The target is a VapC family toxin of a type II toxin-antitoxin system from Pseudomonadota.

Target sequence: MIVLDTHALLWMDRNDASLGSQSRHLIEDAWHRDTVAVSAISFWEVAMLAQRGRIVLPVAVETLRADLLQAGVQEISVNGRIAMLAASFHDLHRDPADRFIIATAMQHDALLVTADSKILEWQADLVRQDAHK

Starting binder: QEGLSNEEKWKRLLERRAKEYAELEALFDEIAREKGIDIAEKKEKRGYPPDYSIFNFLANDDDDDDEDEEIMAIVTELQRRQAAR

Computed backbone of the complex, before any changes:
Amino acid sequence: MIVLDTHALLWMDRNDASLGSQSRHLIEDAWHRDTVAVSAISFWEVAMLAQRGRIVLPVAVETLRADLLQAGVQEISVNGRIAMLAASFHDLHRDPADRFIIATAMQHDALLVTADSKILEWQADLVRQDAHK
Amino acid sequence: QEGLSNEEKWKRLLERRAKEYAELEALFDEIAREKGIDIAEKKEKRGYPPDYSIFNFLANDDDDDDEDEEIMAIVTELQRRQAAR
């Protein structure tokens, strides 16, 4: 199972050149095996960014989500275990959404696809793929 | 098993999405021309739209006071036209 962070999700959705070839191959293989997942919190982030005009989407956020789910993306809810795990992280001064996404990946023994250098450098038992590569 | 695989559905989704983003970019550029706004310089500075939409804004943003009013005017009008469809 792989978990995409919100940036990797959007880069994949828009075929952004920032998404590196190794990450594209990894995502494609995971899609073939039905093992691509996202946290439900990523759609909250997308909605917030669109509302603030920080991103412009070609479709409503509800349509973006529906399209991805119909294509086989697994949406993982933020449950109580994930929430408590996300609150427990030390030495990680990230916004709440990043904490929930990391905790989701840890709870599911998933590889996290992320381009955030602070997440990539964080000292933790978490398998990560740099989305730029 | 008798329908399209999820990988095939995803590839078709990406093809459709590429057309949708191209239309969005064309509309953004059209609105910029109507408003007399030079987009080439602004795209270089901000990567707008949609090249740096999450990364550049999330990494730096407790300082929204520096928002480009010309870009925000384009985005506001673009979103108004999307809602009218």

Every structure and binding outcome here comes from computation, and none has been measured.

The first mutant combines R17L and F55Y. In the binder's first helix, R17 forms salt bridges with target D13 and D67, while F55, in its third helix, rests against target H7, W11 and A115. If you make these mutations, predicted binding goes down. L17 touches target D13 and L64 but cannot pair with an acid, and Y55 finds no steady partner. Either loss could be responsible, and the starting binder stays.

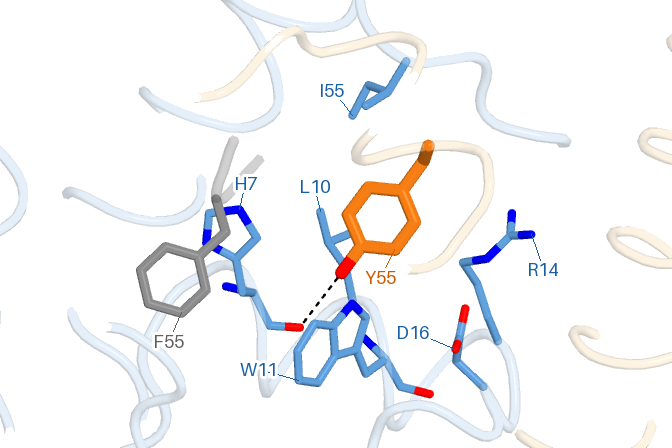
F55Y near target H7, W11 and R14, with the old binder laid onto the new pose, the old side chain gray, the new one orange and target residues blue. Dashes in these pictures mark polar contacts in a single prediction; the discussion ignores those that don't recur across predictions.

D61L replaces a binder loop aspartate that has no steady contact with the target. The mutation is predicted to favor binding. The pose shifts, and the backbone of L61 hydrogen-bonds to target R54. Binder F55 leaves target H7 and W11 for V56, and binder N56 gains hydrogen bonds to target R14 and D16. Since leucine's own new contact is through its backbone, the benefit probably comes from reseating this stretch of the binder. D61L is carried forward in the best design so far.

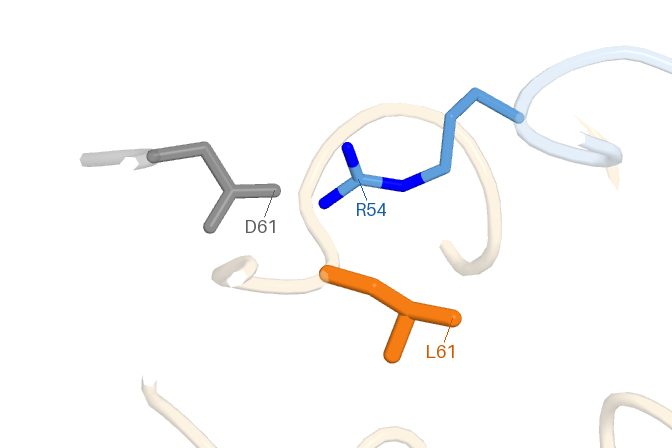
D61L beside target R54, with the old binder laid onto the new pose.

E7T changes a glutamate in the binder's first helix that lies against target H32 and hydrogen-bonds to it. The predicted grip neither tightens nor loosens. The shorter threonine only grazes target W31 and H32, which suggests that the hydrogen bond adds little. The mutation is not kept.

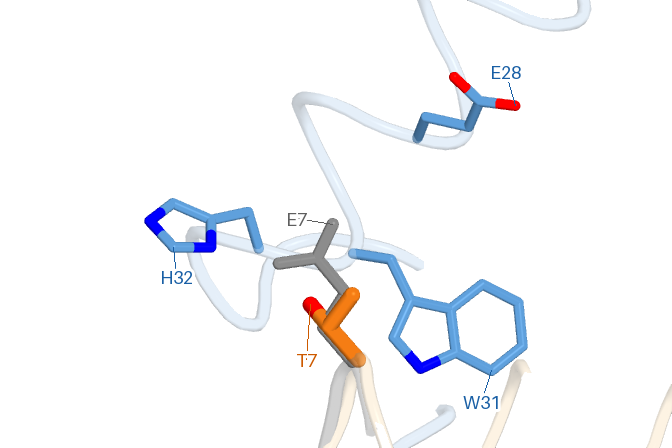
E7T with target E28, W31 and H32.

W10R, in the same helix, replaces a tryptophan nestled against target M12, I27, E28 and W31. Predicted affinity is similar to that of the best design so far. Arginine still lies along target E28 and W31 and forms a salt bridge with E28, which may offset the lost hydrophobic contact with M12 and I27. W10 stays.

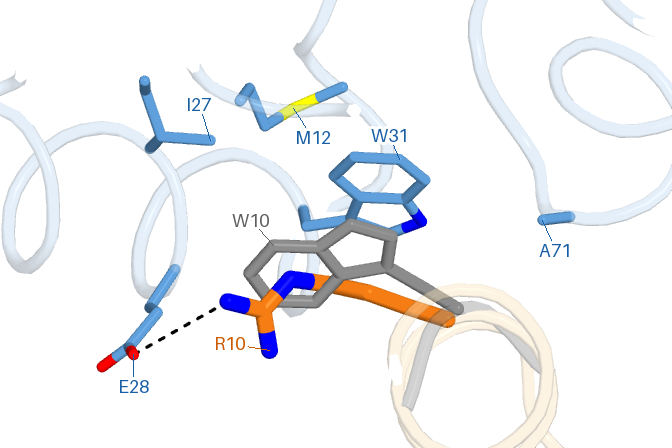
W10R among target M12, I27, E28 and W31.

The next mutant pairs R17H with N56S. Binder R17 bridges target D13 and D67, and binder N56 hydrogen-bonds to target W11, R14, D16 and S18. This mutant is predicted to bind more weakly than the best design so far. H17 hydrogen-bonds to target D13 and touches P58, but the salt bridges are gone, and S56 reaches only target D16. Both shorter side chains give up polar contacts, so either may contribute. Neither is kept.

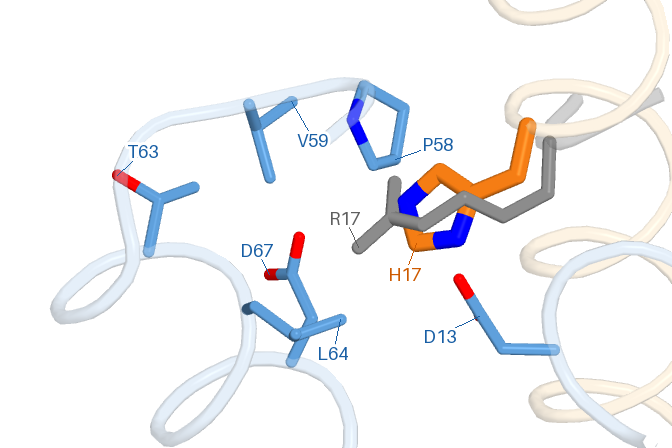
R17H with target D13, P58 and D67.

Q1D alters the binder's N-terminal residue, which has no steady contact with the target. If you make this mutation, predicted binding stays put. Aspartate finds no partner either, so the added charge is probably too remote to matter. Q1 stays.

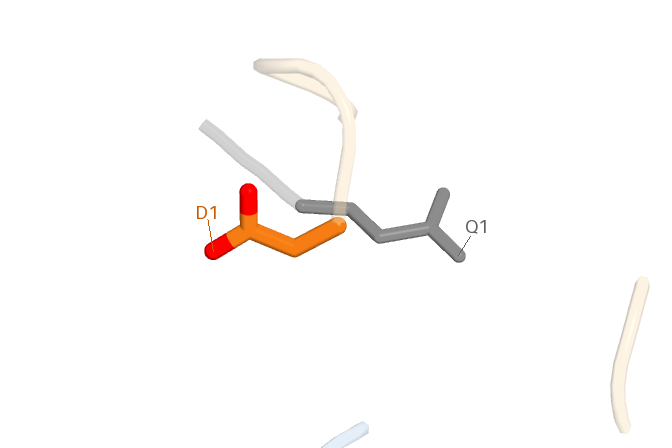
Q1D, with no target residue near enough to be drawn.

M72Q changes a methionine in the binder's fourth helix that rests on target G53. Its predicted influence on binding is neutral. Glutamine, similar in size but polar, only brushes target R52 and G53, so the methionine's contact appears to be a minor one. The mutation is set aside.

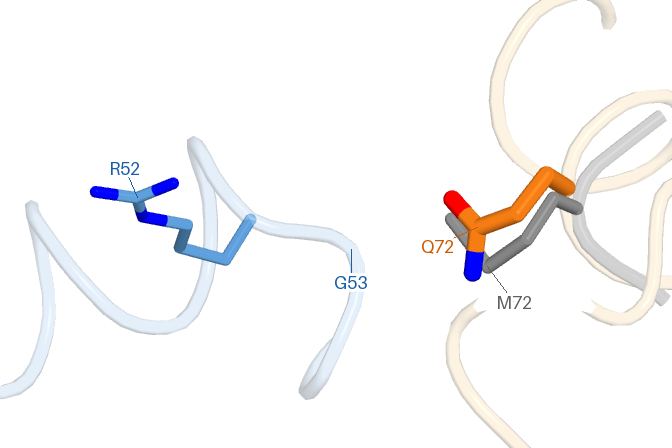
M72Q beside target R52 and G53.

L58F replaces a leucine in the binder's third helix that, in the current pose, sits against target V56. The modelled grip loosens. Phenylalanine lies against target R54 instead, and R54 loses both its backbone hydrogen bond with binder A59 and its salt bridge with binder D63. The ring seems to fit poorly here and to disturb its neighbors, even though it is hydrophobic like leucine. L58 stays.

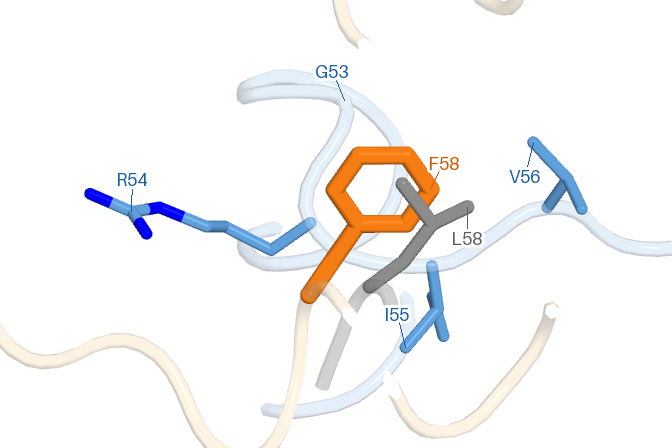
L58F along target G53, R54, I55 and V56.

E7S comes together with M72Q, changing the binder residues that touch target H32 and G53, respectively. Predicted affinity is similar to that of the best design so far. S7 touches target H32 without the hydrogen bond, and Q72 again makes only glancing contact. As with the single mutations, both positions look tolerant, and neither change is adopted.

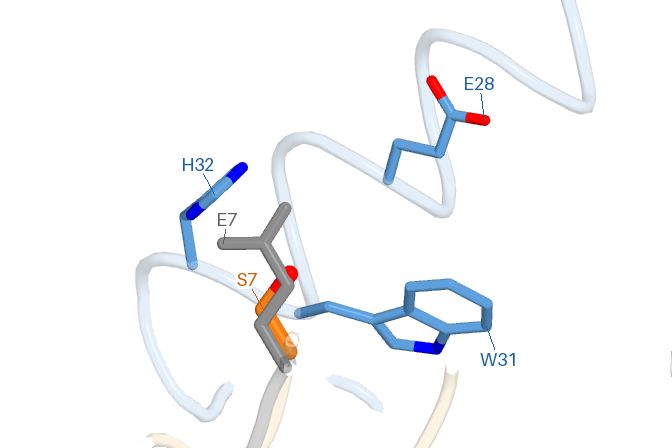
E7S with target E28, W31 and H32.

Another mutant combines R17P and D63E. Binder R17 pairs with target D13 and D67, and D63, in a binder loop, pairs with target R54. The mutant is predicted to bind far more weakly than the best design so far. P17 only touches target D13, and E63 has no steady contact, although binder D66 takes up a salt bridge with R54. Binder N6 also loses its packing against target D34, A71 and G72. Proline removes the charge and cannot donate a helical backbone hydrogen bond, so it may unsettle the first helix, but its effect is not separated from that of D63E. Both are discarded.

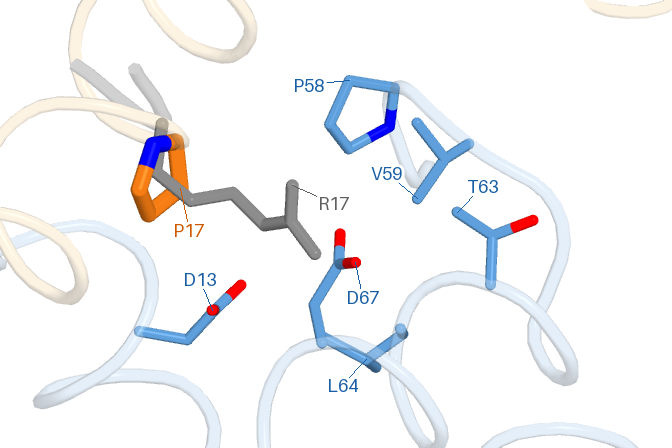
R17P with target D13, P58 and D67.

W10Y puts a smaller aromatic ring where the binder touches target M12, I27, E28 and W31. If you make this mutation, computed binding holds steady. Tyrosine keeps contact with target M12 and W31. Tryptophan, arginine and tyrosine all reach W31, so a side chain large enough to lie against it may suffice. W10 remains.

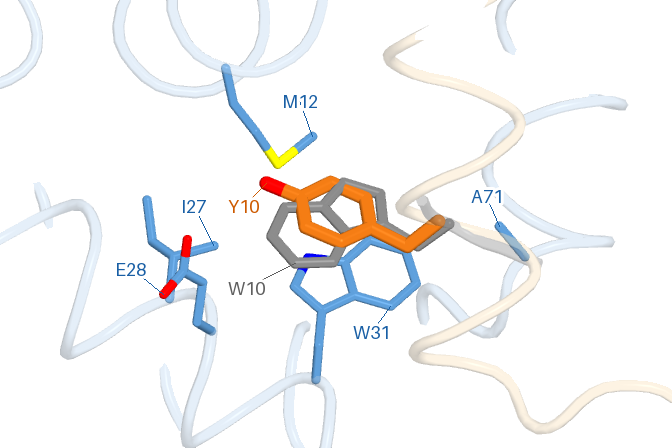
W10Y among target M12, I27, E28 and W31.

N6W and R17F both place aromatic rings in the binder's first helix. N6 hydrogen-bonds to target W31 and D34 and touches D34, A71 and G72, while R17 bridges target D13 and D67. Together the mutations are predicted to disfavor binding strongly. W6 keeps the packing but loses the hydrogen bonds, and F17 touches target D13, L64 and L68 with no salt bridges. Hydrophobic contact apparently fails to replace the polar interactions, though the cost cannot be divided between the sites. Neither mutation is kept.

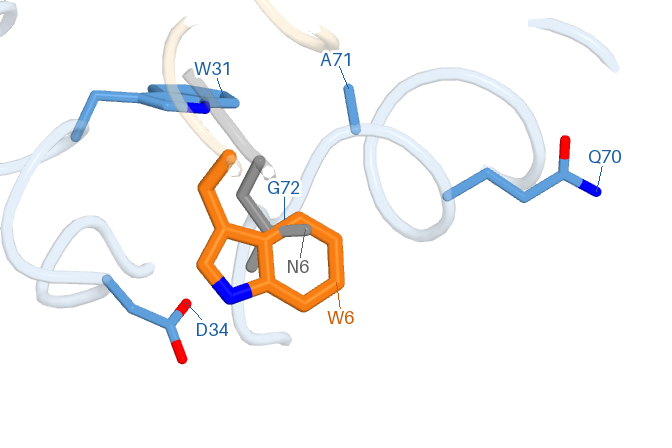
N6W with target W31, D34, A71 and G72.

A59E is made along with D68N. A59, in the binder's third helix, shares a backbone hydrogen bond with target R54, while D68, in the fourth, has no steady target contact. The predicted grip tightens. E59 keeps that bond and adds further backbone hydrogen bonding to target R54, a salt bridge with R14, a hydrogen bond to W11 and packing against I55. N68 still has no partner. The new contacts make A59E the likelier cause, although D68N removes a negative charge and is not tested alone. Both join D61L in the best design so far.

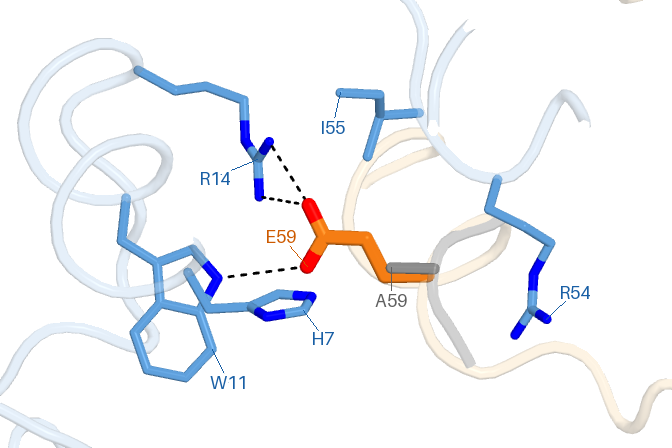
A59E among target W11, R14, R54 and I55.

E59Y then replaces the binder glutamate that engages target W11, R14, R54 and I55. Predicted affinity is similar to that of the best design so far. Tyrosine keeps the backbone bonds to target R54 and lies against H7, L49 and I55, while binder N56 regains hydrogen bonds to target W11 and R14. The salt bridge thus looks replaceable, and what may matter is a side chain long enough to fill this space. E59 stays.

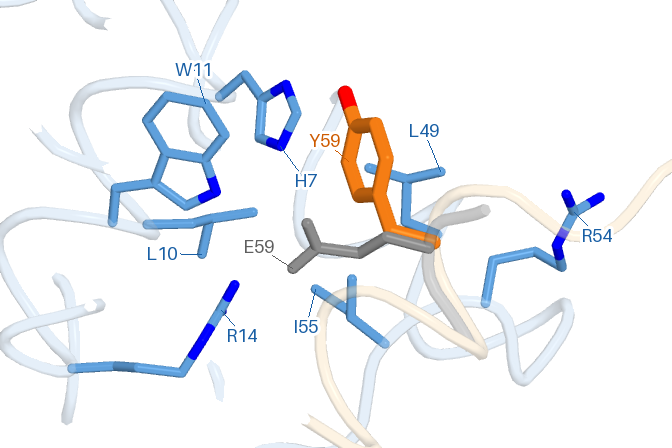
E59Y among target H7, W11, R14, L49 and I55.

L13Q is paired with L58F. L13, in the binder's first helix, touches target D67 and L68, and binder L58 rests on target V56 with its backbone bonded to R54. The mutant is predicted to bind more weakly than the best design so far. Q13 loses target L68, and F58 leaves V56 for G53, R54 and I55. Because L58F alone was unfavorable on the earlier design, it could explain this result, leaving the effect of L13Q unknown. Both are dropped.

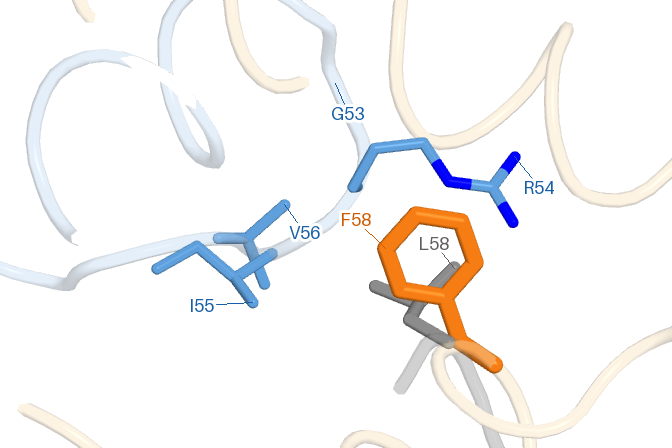
L58F beside target G53, R54, I55 and V56.

F55E replaces a binder phenylalanine that now lies against target R14 and V56. If you make this mutation, predicted binding falls. Glutamate touches target R14 without forming a salt bridge and loses V56. A nearby arginine does not guarantee an ion pair, and the ring's hydrophobic contact is probably worth more here. F55 stays.

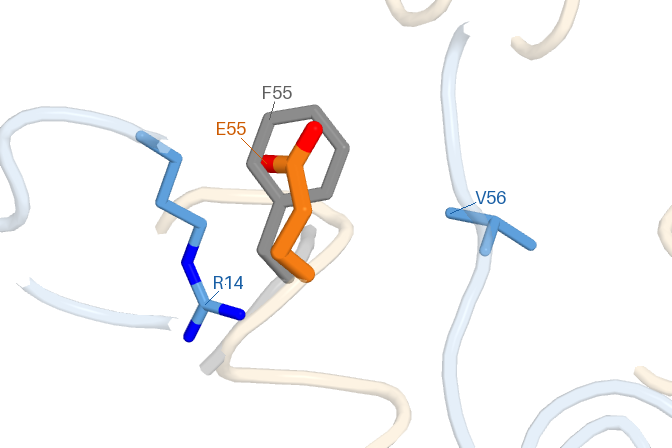
F55E with target R14 and V56.

K9E and L58E add acidic side chains to the binder. K9, in the first helix, touches target A71, and L58 contacts target V56 and R54. The pair is predicted to disfavor binding sharply. E9 still touches A71, but the pose shifts, E58 has no steady contact, and binder F55 comes away from target R14. A charge where leucine covered a valine is the likelier culprit, though reversing the charge at position 9 may contribute. Neither mutation is kept.

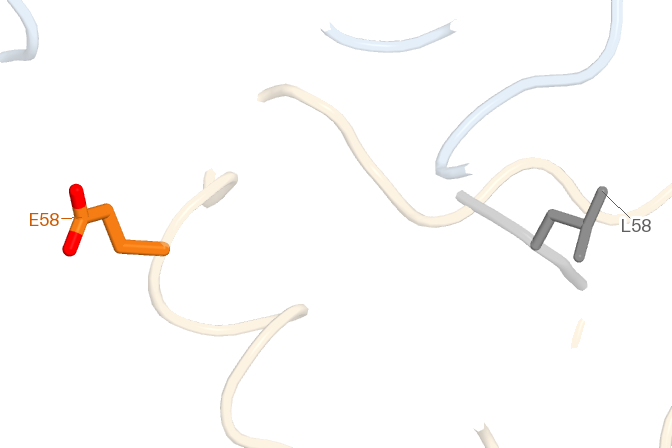
L58E, with the old binder laid onto the new pose and no target residue near enough to be drawn.

The best design overall carries D61L, A59E and D68N. It is predicted to bind far better than the starting binder, and its interface is modelled with confidence.

Final binder: QEGLSNEEKWKRLLERRAKEYAELEALFDEIAREKGIDIAEKKEKRGYPPDYSIFNFLENLDDDDDENEEIMAIVTELQRRQAAR

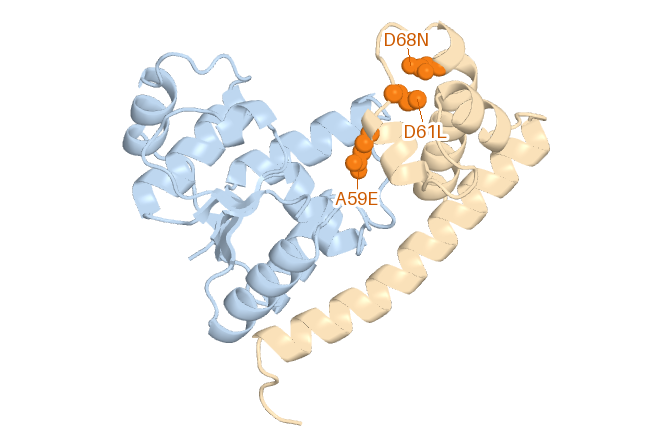
The final complex, with the target pale blue, the binder pale orange and the side chains that differ from the start as orange spheres.

The predictions favor a binder that holds both the target's acidic D13 and D67 and its stretch from R54 to P58. The acidic pair appears to suit arginine at binder position 17: every mutant that replaces it fares worse, though each carries a second mutation. Target V56 favors hydrophobic partners, with phenylalanine at binder position 55 and leucine at 58. Position 59 takes a long side chain, glutamate or tyrosine, that reaches target I55 while its backbone bonds to R54. Leucine is preferred to aspartate at 61, apparently through its effect on the pose.

The evidence for keeping binder N6, N56 and D63, with their polar contacts, and K9 and L13 is weaker, since each changes only in a double mutant. Binder L24, V75 and L78 also cover target V56 but are untested. Positions 1, 7 and 72 tolerate the substitutions tried, and position 10 accepts several large side chains against target W31. The predictions argue against removing the charge at 17, especially with proline, against acids at 55 or 58, and against an aromatic ring at 58.